The target is a putative phage metallopeptidase domain-containing protein, and the sequence shown may be only one domain of it.

Target sequence: MSIINKMRYEFAPDLQSIMEDVSKAIFPKVRIDRVRCFRSYGSSSKMTIARCHTIGKLIQKAMNVPPFYALEFISERFDKLDKEEQLKIIIHEIMHIPMSFGGGFRHHDHVCERNIQQKYRLYKKHQLHQLNNFEENLQAGQNERKEKENFFRF

Starting binder, a nanobody: QVQLQESGGGLVQAGGSLRLSCAASERNASRLIVGWFRQGPGKEREFAAAISNAGFVEYYADSVKGRFTISRDNDKNTVYLQMNSLKPDDTAVYYCAARPPTRRGRRDSPAAYDYWGQGTQVTVSS

The predicted pose of the binder on its target:
């Protein structure tokens, strides 16, 4: 039987949700409507856990389409990781996206273990503040009151 | 509209373990912060544990810290409370509750939670 390239991709709503939450929290320039998360199955790779895919800039121009990114998570390796490592891998793939969102990939030198750990800790801190949405909201609540007061003064 | 259903309550001897489940009816429930509260006989409802919407941050009341573990499986829209080393003082009706992460309020305040389950009884005998 000649079954070659049995690779398949499935949209991963659970990973999409995490990518969107992470991006909103710590990657505000990422356009989440232009990033889609997938699991892949049937990979022969022994080392790769995830890949960031995009359309090359020349092809974007030829087709007159904006940048778009597909984040691939190789199920055979990714699903075996604990949640904290999965989060770090998701952050890693988002970090490949240029800060300008202009297309192509961020240079490899900017995506290193130290920077991934920094973003991971920042996201965890953001999650902690959401659990007790009071201390941050005291400051935000004061800002909201000022904005409401200015609005009603019209 | 989010509906929450607790299960897994029952009678257990002191020192034993139980695992409570909180199943949510809505796909968007995985985007909610979930807390567990409990109400013992003649007592007010008190906070036990909370977990962030993505499941990466957990918080516990001092009375259960080290004995209870909250977790979630967003694929199943379910939050769990693993209760170990149970004591008679843990006897209560246990409620799961949920709120959006943008909702103002403290993690340990029942008033901060928009959706509530019906409760499940946990009884710990001496």
């Amino acid at each position: 039987m000649s079954i070659i390239n049995k690779m398949r991709y499935e949209f991963a709503p659970d990973l999409q949700s995490i990518m969107e939450d992470v991006s909103k929290a710590i990657f505000p320039k990422v356009r989440i409507d232009r990033v889609r998360c997938f699991r892949s199955y049937g990979s022969s790779s022994k080392m790769t856990i995830a890949r960031c895919h995009t359309i090359g800039k020349l092809i974007q121009k030829a087709m007159n389409v904006p940048p778009f990114y597909a984040l691939e998570f190789i199920s055979e390796r990714f699903d075996k990781l604990d949640k904290e490592e999965q989060l770090k891998i998701i952050i890693h793939e988002i970090m490949h996206i240029p800060m300008s969102f202009g297309g192509g990939f961020r240079h490899h030198d900017h995506v290193c273990e130290r920077n991934i750990q920094q973003k991971y800790r920042l996201y965890k801190k953001h999650q902690l503040h959401q659990l007790n949405n009071f201390e941050e909201n005291l400051q935000a609540g004061q800002n909201e009151r000022k904005e409401k007061e200015n609005f009603f003064r019209f | 509209q989010v509906q929450l259903q607790e299960s897994g309550g029952g009678l257990v001897q002191a020192g034993g373990s139980l695992r409570l489940s909180c199943a949510a009816s809505e796909r968007n429930a995985s985007r909610l912060i979930v807390g567990w509260f409990r109400q013992g006989p003649g007592k007010e409802r008190e906070f036990a544990a909370a977990i962030s919407n993505a499941g990466f941050v957990e918080y516990y009341a001092d009375s259960v810290k080290g004995r209870f573990t909250i977790s979630r499986d967003n694929d199943k829209n379910t939050v769990y409370l693993q209760m170990n080393s149970l004591k008679p003082d843990d006897t209560a009706v246990y409620y799961c509750a949920a709120r959006p992460p943008t909702r103002r309020g403290r993690r340990d305040s029942p008033a901060a939670y928009d959706y509530w389950g019906q409760g499940t009884q946990v009884t710990v005998s001496s």

Nobody has measured binding here; the structures and the effects described are both the output of a structure prediction model.

The first step is a single substitution in CDR3, P100→N (residues are numbered sequentially along each chain). In the P100→N variant, the predicted bond with the target is about as strong as in the template, here the starting binder. Neither the proline nor the asparagine settles against the target. The one new contact is nearby, where the binder's R104 forms a salt bridge with the target's E135. That pairing of opposite charges brings no visible gain in the prediction, and the template stays as it was.

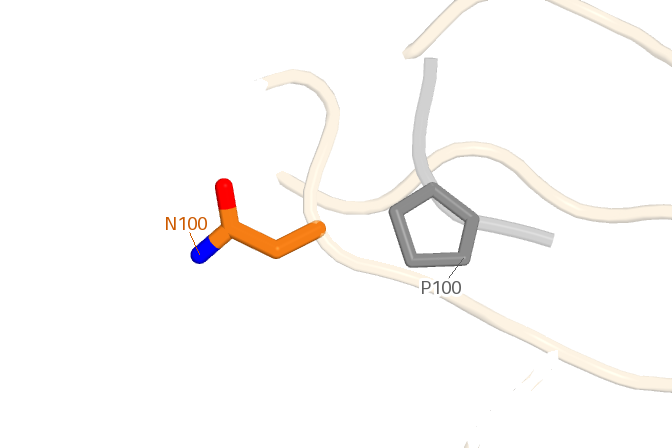
Close-up of P100→N, with the old side chain in gray and the new one in orange; no target residue is close enough to be drawn. In every panel, a dashed line is a polar contact in that particular model; the text goes by what most predictions agree on, which may be fewer bonds.

The next step pairs a CDR2 substitution with one in CDR3. Mutant S52→M/R104→N; predicted target binding strongly diminished. In the template, S52 hydrogen-bonds to the target's Q127 and rests against Q127 and L131, while R104 lies along N137. With both changes in place, the model gives no dependable placement for either new side chain, so new contacts cannot be read. Methionine is larger than serine and lacks its hydroxyl, which may cost the bond to Q127, but the pair cannot be separated. The template is unchanged.

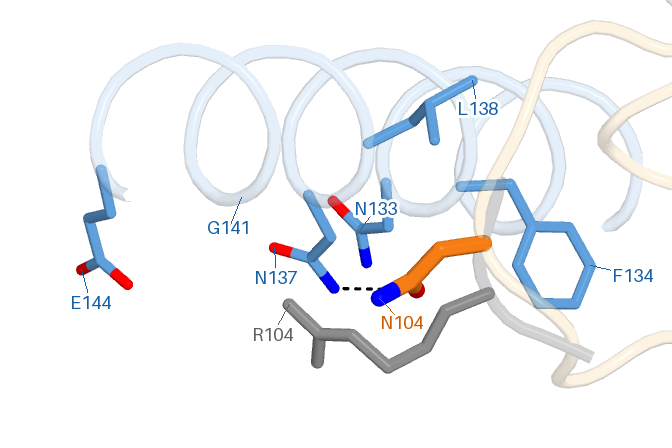
Close-up of R104→N, with the target's N133, F134, N137, L138, G141 and E144.

S30→A in CDR1 and R103→Q in CDR3 come together. The thing to know about S30→A/R103→Q is that it strengthens the predicted interaction with the target. Position 30 has no lasting contact before or after. Position 103 bonds to the target's N133 through its backbone, and still does so as glutamine, presumably because that bond does not depend on the side chain. Elsewhere, the binder's R31 now sits near the target's K24, a like-charge pairing that should not help. The contacts therefore don't explain the gain, and it can't be assigned to either substitution. Both are carried forward into the new template.

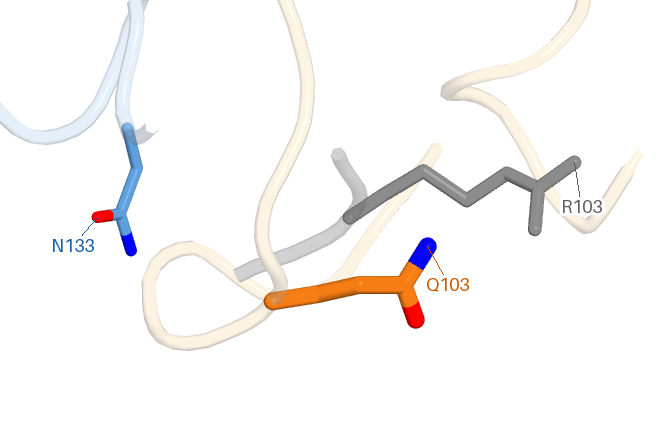
Close-up of R103→Q, with the target's N133.

V34→F replaces a CDR1 residue that does not meet the target. According to the prediction, the V34→F variant binds the target worse than the template. The phenylalanine makes no steady contact either, so the interface itself gives no reason. One possible inference is that the larger aromatic ring disturbs its surroundings within the binder. V34 stays in the template.

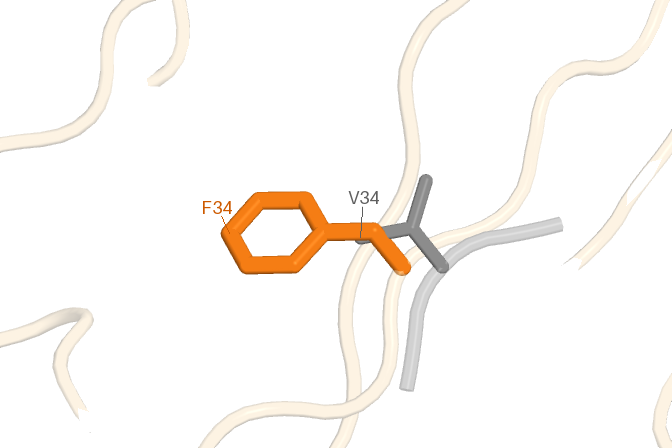
Close-up of V34→F; no target residue is close enough to be drawn.

Two neighbours in CDR2 change at once in S52→Q/N53→R. With S52→Q/N53→R, predicted binding comes out much weaker than for the template. S52 holds Q127 by a hydrogen bond and also touches L131; N53 hydrogen-bonds to both D21 and Q127. The variant has no reliable pose from which to read replacements. An arginine near the acidic D21 might look attractive on charge alone, yet both new side chains are longer than the old ones, and the likelier problem is room. Which of the two does the harm remains open, and the template keeps both original residues.

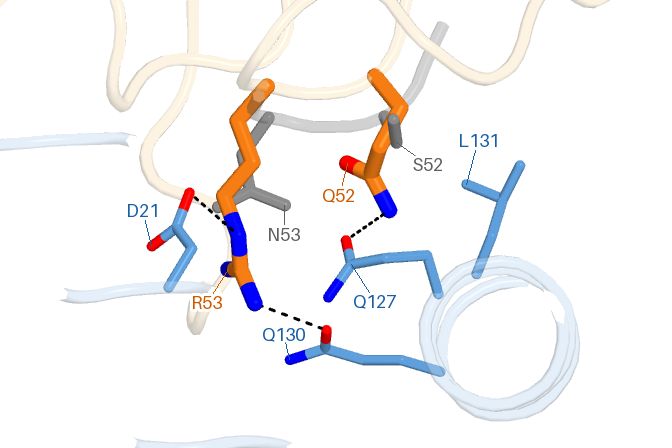
Close-up of S52→Q/N53→R, with the target's D21, Q127, Q130 and L131.

V57→W, again in CDR2, stands alone. In the V57→W variant, the predicted bond with the target is much weaker than in the template. V57 nestles against K124, Q127, L128 and L131, all on one helix of the target. Tryptophan is also hydrophobic, but far larger, and the model cannot place it dependably. The inference is that this spot suits a small greasy side chain and has no space for a bulky one. V57 is retained.

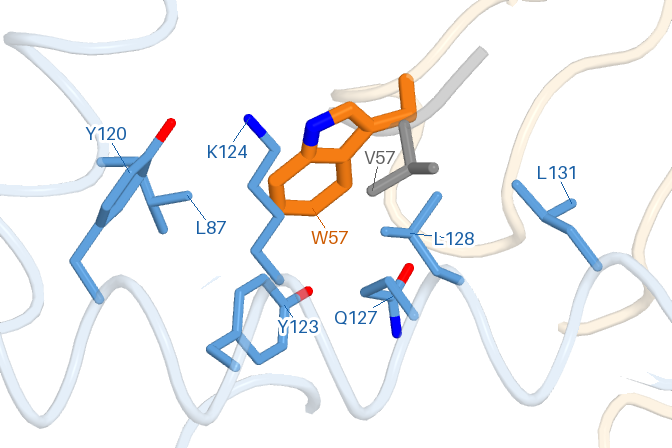
Close-up of V57→W, with the target's L87, Y120, Y123, K124, Q127, L128 and L131.

In CDR3, two arginines become lysines, which keeps the positive charge at each position. Mutant R104→K/R107→K; predicted target binding diminished. R104 only grazes N133 and F134, and K104 still grazes N133. K107 stays against L131 and N132 and hydrogen-bonds to N132, but the backbone pairing between position 107 and L131 is gone. So are the backbone bonds from T102 and G105 to N133. Positive charge alone evidently does not preserve this arrangement, though the pair leaves open which lysine matters. The arginines remain in the template.

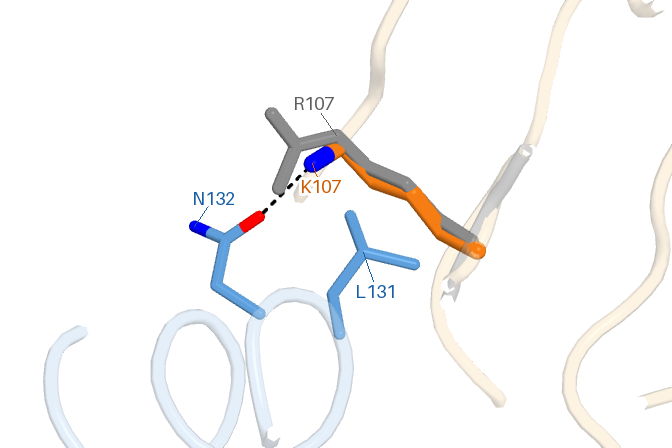
Close-up of R107→K, with the old binder laid onto the new pose and the target's L131 and N132.

I51→S puts a small polar residue in place of a greasy one in CDR2. The thing to know about I51→S is that it leaves the predicted interaction with the target roughly alone. Isoleucine makes only marginal contact with L131, and serine does the same. N53 gains a backbone hydrogen bond to Q127, without a clear benefit. Since position 51 hardly meets the target in either form, its change in polarity probably has little to act on there. The template keeps I51.

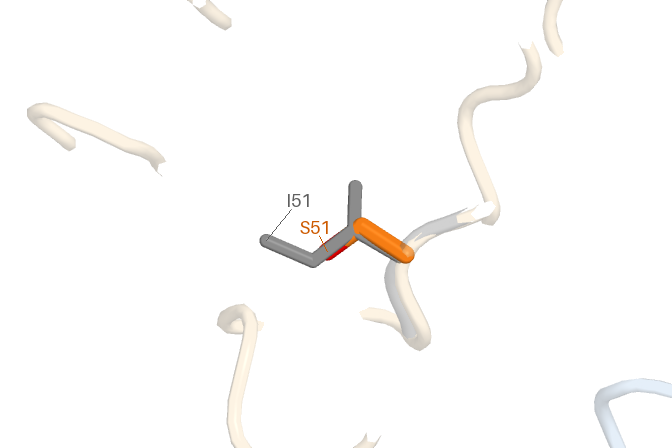
Close-up of I51→S; no target residue is close enough to be drawn.

One position earlier, A50→I enlarges a small CDR2 side chain. According to the prediction, the A50→I variant binds the target better than the template. A50 just reaches L131, whereas I50 rests firmly against it, and E58 forms a salt bridge with K83. Some contacts go: S52 no longer lies against Q127, P101 leaves Q130, and T102 loses its backbone bond to N133. The likely reason for the gain is the added hydrophobic surface facing a leucine. I50 is carried forward in the new template.

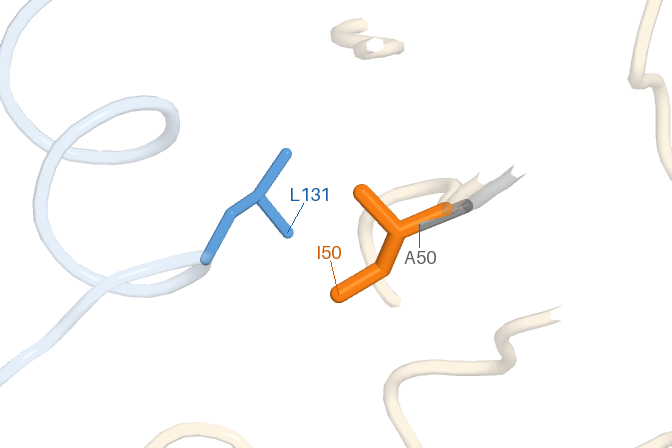
Close-up of A50→I, with the target's L131.

A112→G removes a single methyl group near the end of CDR3. With A112→G, predicted binding comes out weaker than for the template. Neither residue has a lasting contact with the target, and R107 even regains its backbone pairing with L131. The listed contacts do not account for the loss, so any effect is probably indirect. A112 stays.

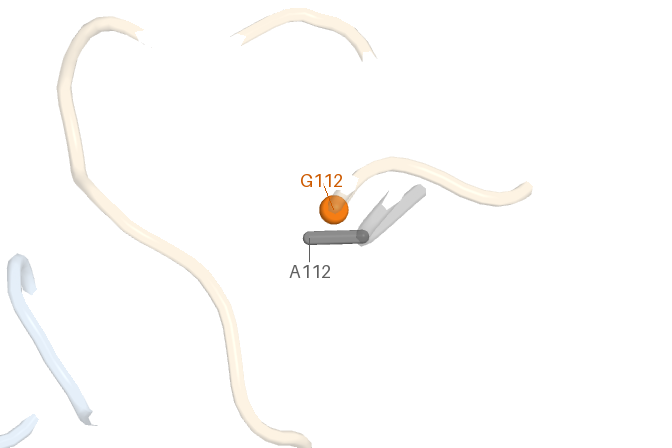
Close-up of A112→G; no target residue is close enough to be drawn.

G105→N gives a side chain to a CDR3 glycine. In the G105→N variant, the predicted bond with the target is much weaker than in the template. G105 pairs backbone to backbone with the target's N133; N105 has no steady contact at all. R99 also loses its bond to the backbone of L131, R106 leaves F134, and R107 drops its backbone bond to N132. New contacts from S52 to L131, F56 to K124 and P101 to Q130 do not make up for this. The added bulk probably prevents the close backbone approach that glycine allows. The template keeps G105.

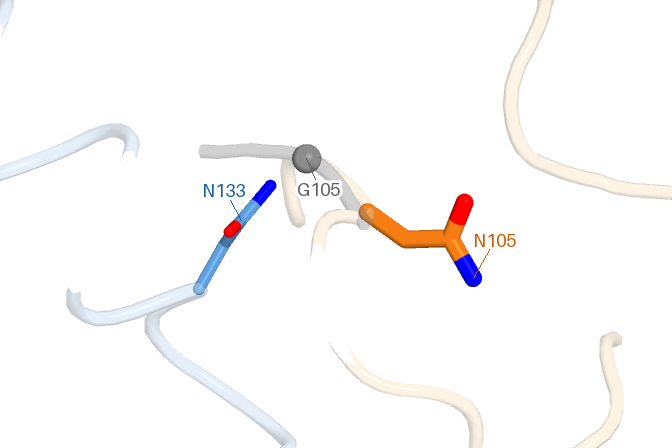
Close-up of G105→N, with the target's N133.

The next step alters two polar CDR2 positions, N53→P and E58→G. Mutant N53→P/E58→G; predicted target binding strongly diminished. N53 hydrogen-bonds to D21, while P53 merely brushes Q127 and Q130. E58 bridges to K83, and glycine has no charge with which to do so. G55 also loses its backbone bond to K83, V57 moves off L131, and R99 loses its bond to the backbone of Q130. Losing polar and charged groups together is a plausible cause, but their shares can't be separated. Both original residues stay.

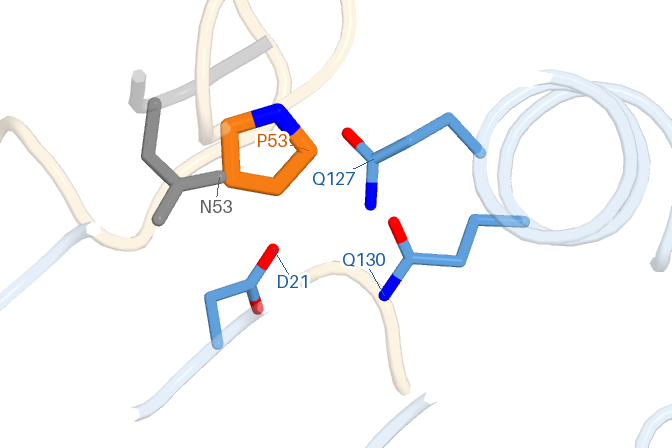
Close-up of N53→P, with the target's D21, Q127 and Q130.

I33→L in CDR1 and V57→I in CDR2 exchange one hydrophobic residue for another. The thing to know about I33→L/V57→I is that it greatly weakens the predicted interaction with the target. I33 lies against Q130 and L131; L33 keeps only L131. I57 touches the same four residues as V57. P101 returns to Q130, while the salt bridge from E58 to K83 disappears. These modest differences do not fully explain so large a loss, though a slight misfit in shape is possible. Neither substitution can be singled out, and the template is unchanged.

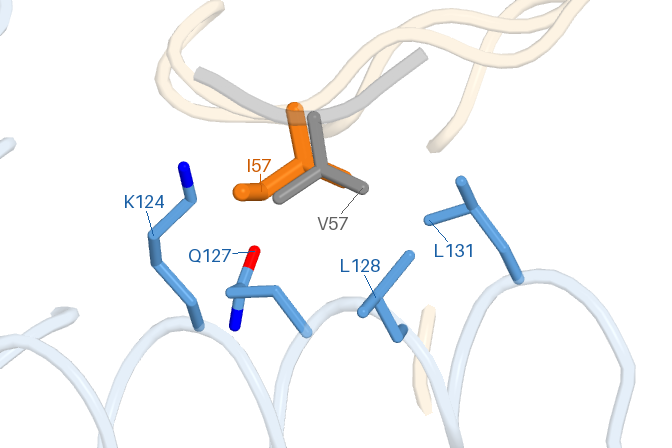
Close-up of V57→I, with the target's K124, Q127, L128 and L131.

A54→F introduces an aromatic ring in CDR2. According to the prediction, the A54→F variant binds the target better than the template. A54 makes slight contact with D21 and Y123; F54 spreads over S17, I18 and D21. S52 and F56 both gain contact with Q127, and N53 adds a backbone bond to it. In exchange, G55 loses its backbone bond to K83 and E58 its salt bridge to the same lysine. The larger hydrophobic surface beside I18 probably outweighs those polar losses. F54 is carried forward in the new template.

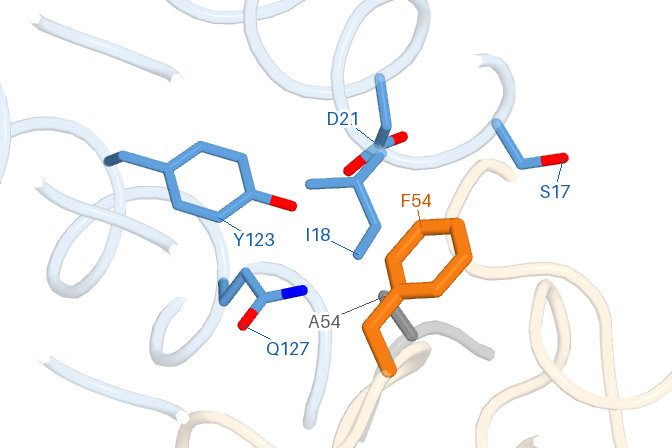
Close-up of A54→F, with the target's S17, I18, D21, Y123 and Q127.

The last step joins F56→S in CDR2 with A111→M in CDR3. With F56→S/A111→M, predicted binding comes out weaker than for the template. F56 covers I18, K83, L87, Y123 and Q127, while S56 keeps only a hydrogen bond to Q127. Position 111 has no steady contact in either form. The loss of a broad aromatic surface is the likelier cause, but a contribution from the methionine can't be excluded. The template stands.

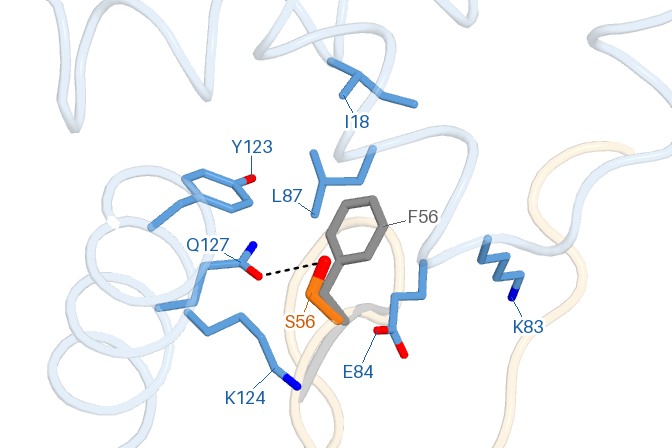
Close-up of F56→S, with the target's I18, K83, E84, L87, Y123, K124 and Q127.

The best design overall is therefore the starting nanobody with S30→A, R103→Q, A50→I and A54→F, and it is predicted to bind far more strongly than the start.

Final binder: QVQLQESGGGLVQAGGSLRLSCAASERNAARLIVGWFRQGPGKEREFAAIISNFGFVEYYADSVKGRFTISRDNDKNTVYLQMNSLKPDDTAVYYCAARPPTQRGRRDSPAAYDYWGQGTQVTVSS

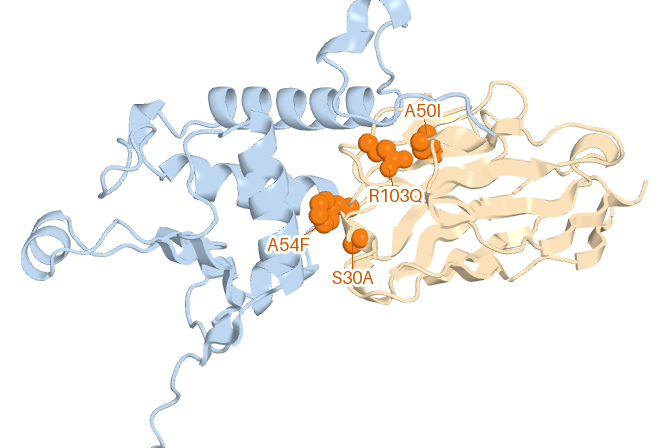
The whole final complex, with the target in pale blue, the binder in pale orange and the side chains that differ from the start as orange spheres.

What the predictions favor against this target is a hydrophobic CDR2 surface with a few polar anchors, beside a CDR3 that follows the target's loop with its backbone. Position 50 wants a medium-sized greasy side chain against L131, and position 54 an aromatic one over S17, I18 and D21. Position 56 appears to want its phenylalanine across I18, L87 and Y123. Valine is the safest choice at 57: tryptophan alone is heavily penalized, and isoleucine fares badly too, though only alongside I33→L.

Between these, S52 and N53 reach Q127, and N53 also reaches D21. Small polar side chains look best here, since every replacement tried is predicted to be much worse, always as part of a pair. The salt bridge from E58 to K83 seems dispensable, because the gain from A54→F comes despite its loss.

In CDR3, keep G105 bare so that its backbone can meet N133. Arginine is the safer choice at 104 and 107, with the doubt that comes from paired substitutions. R99, which bonds to the backbone of Q130 and L131, is untested and best left alone. Position 103 can be glutamine, as its contact comes from the backbone. Finally, avoid treating residues away from the target as free to change: V34→F and A112→G both weaken predicted binding without any lost contact of their own to explain it.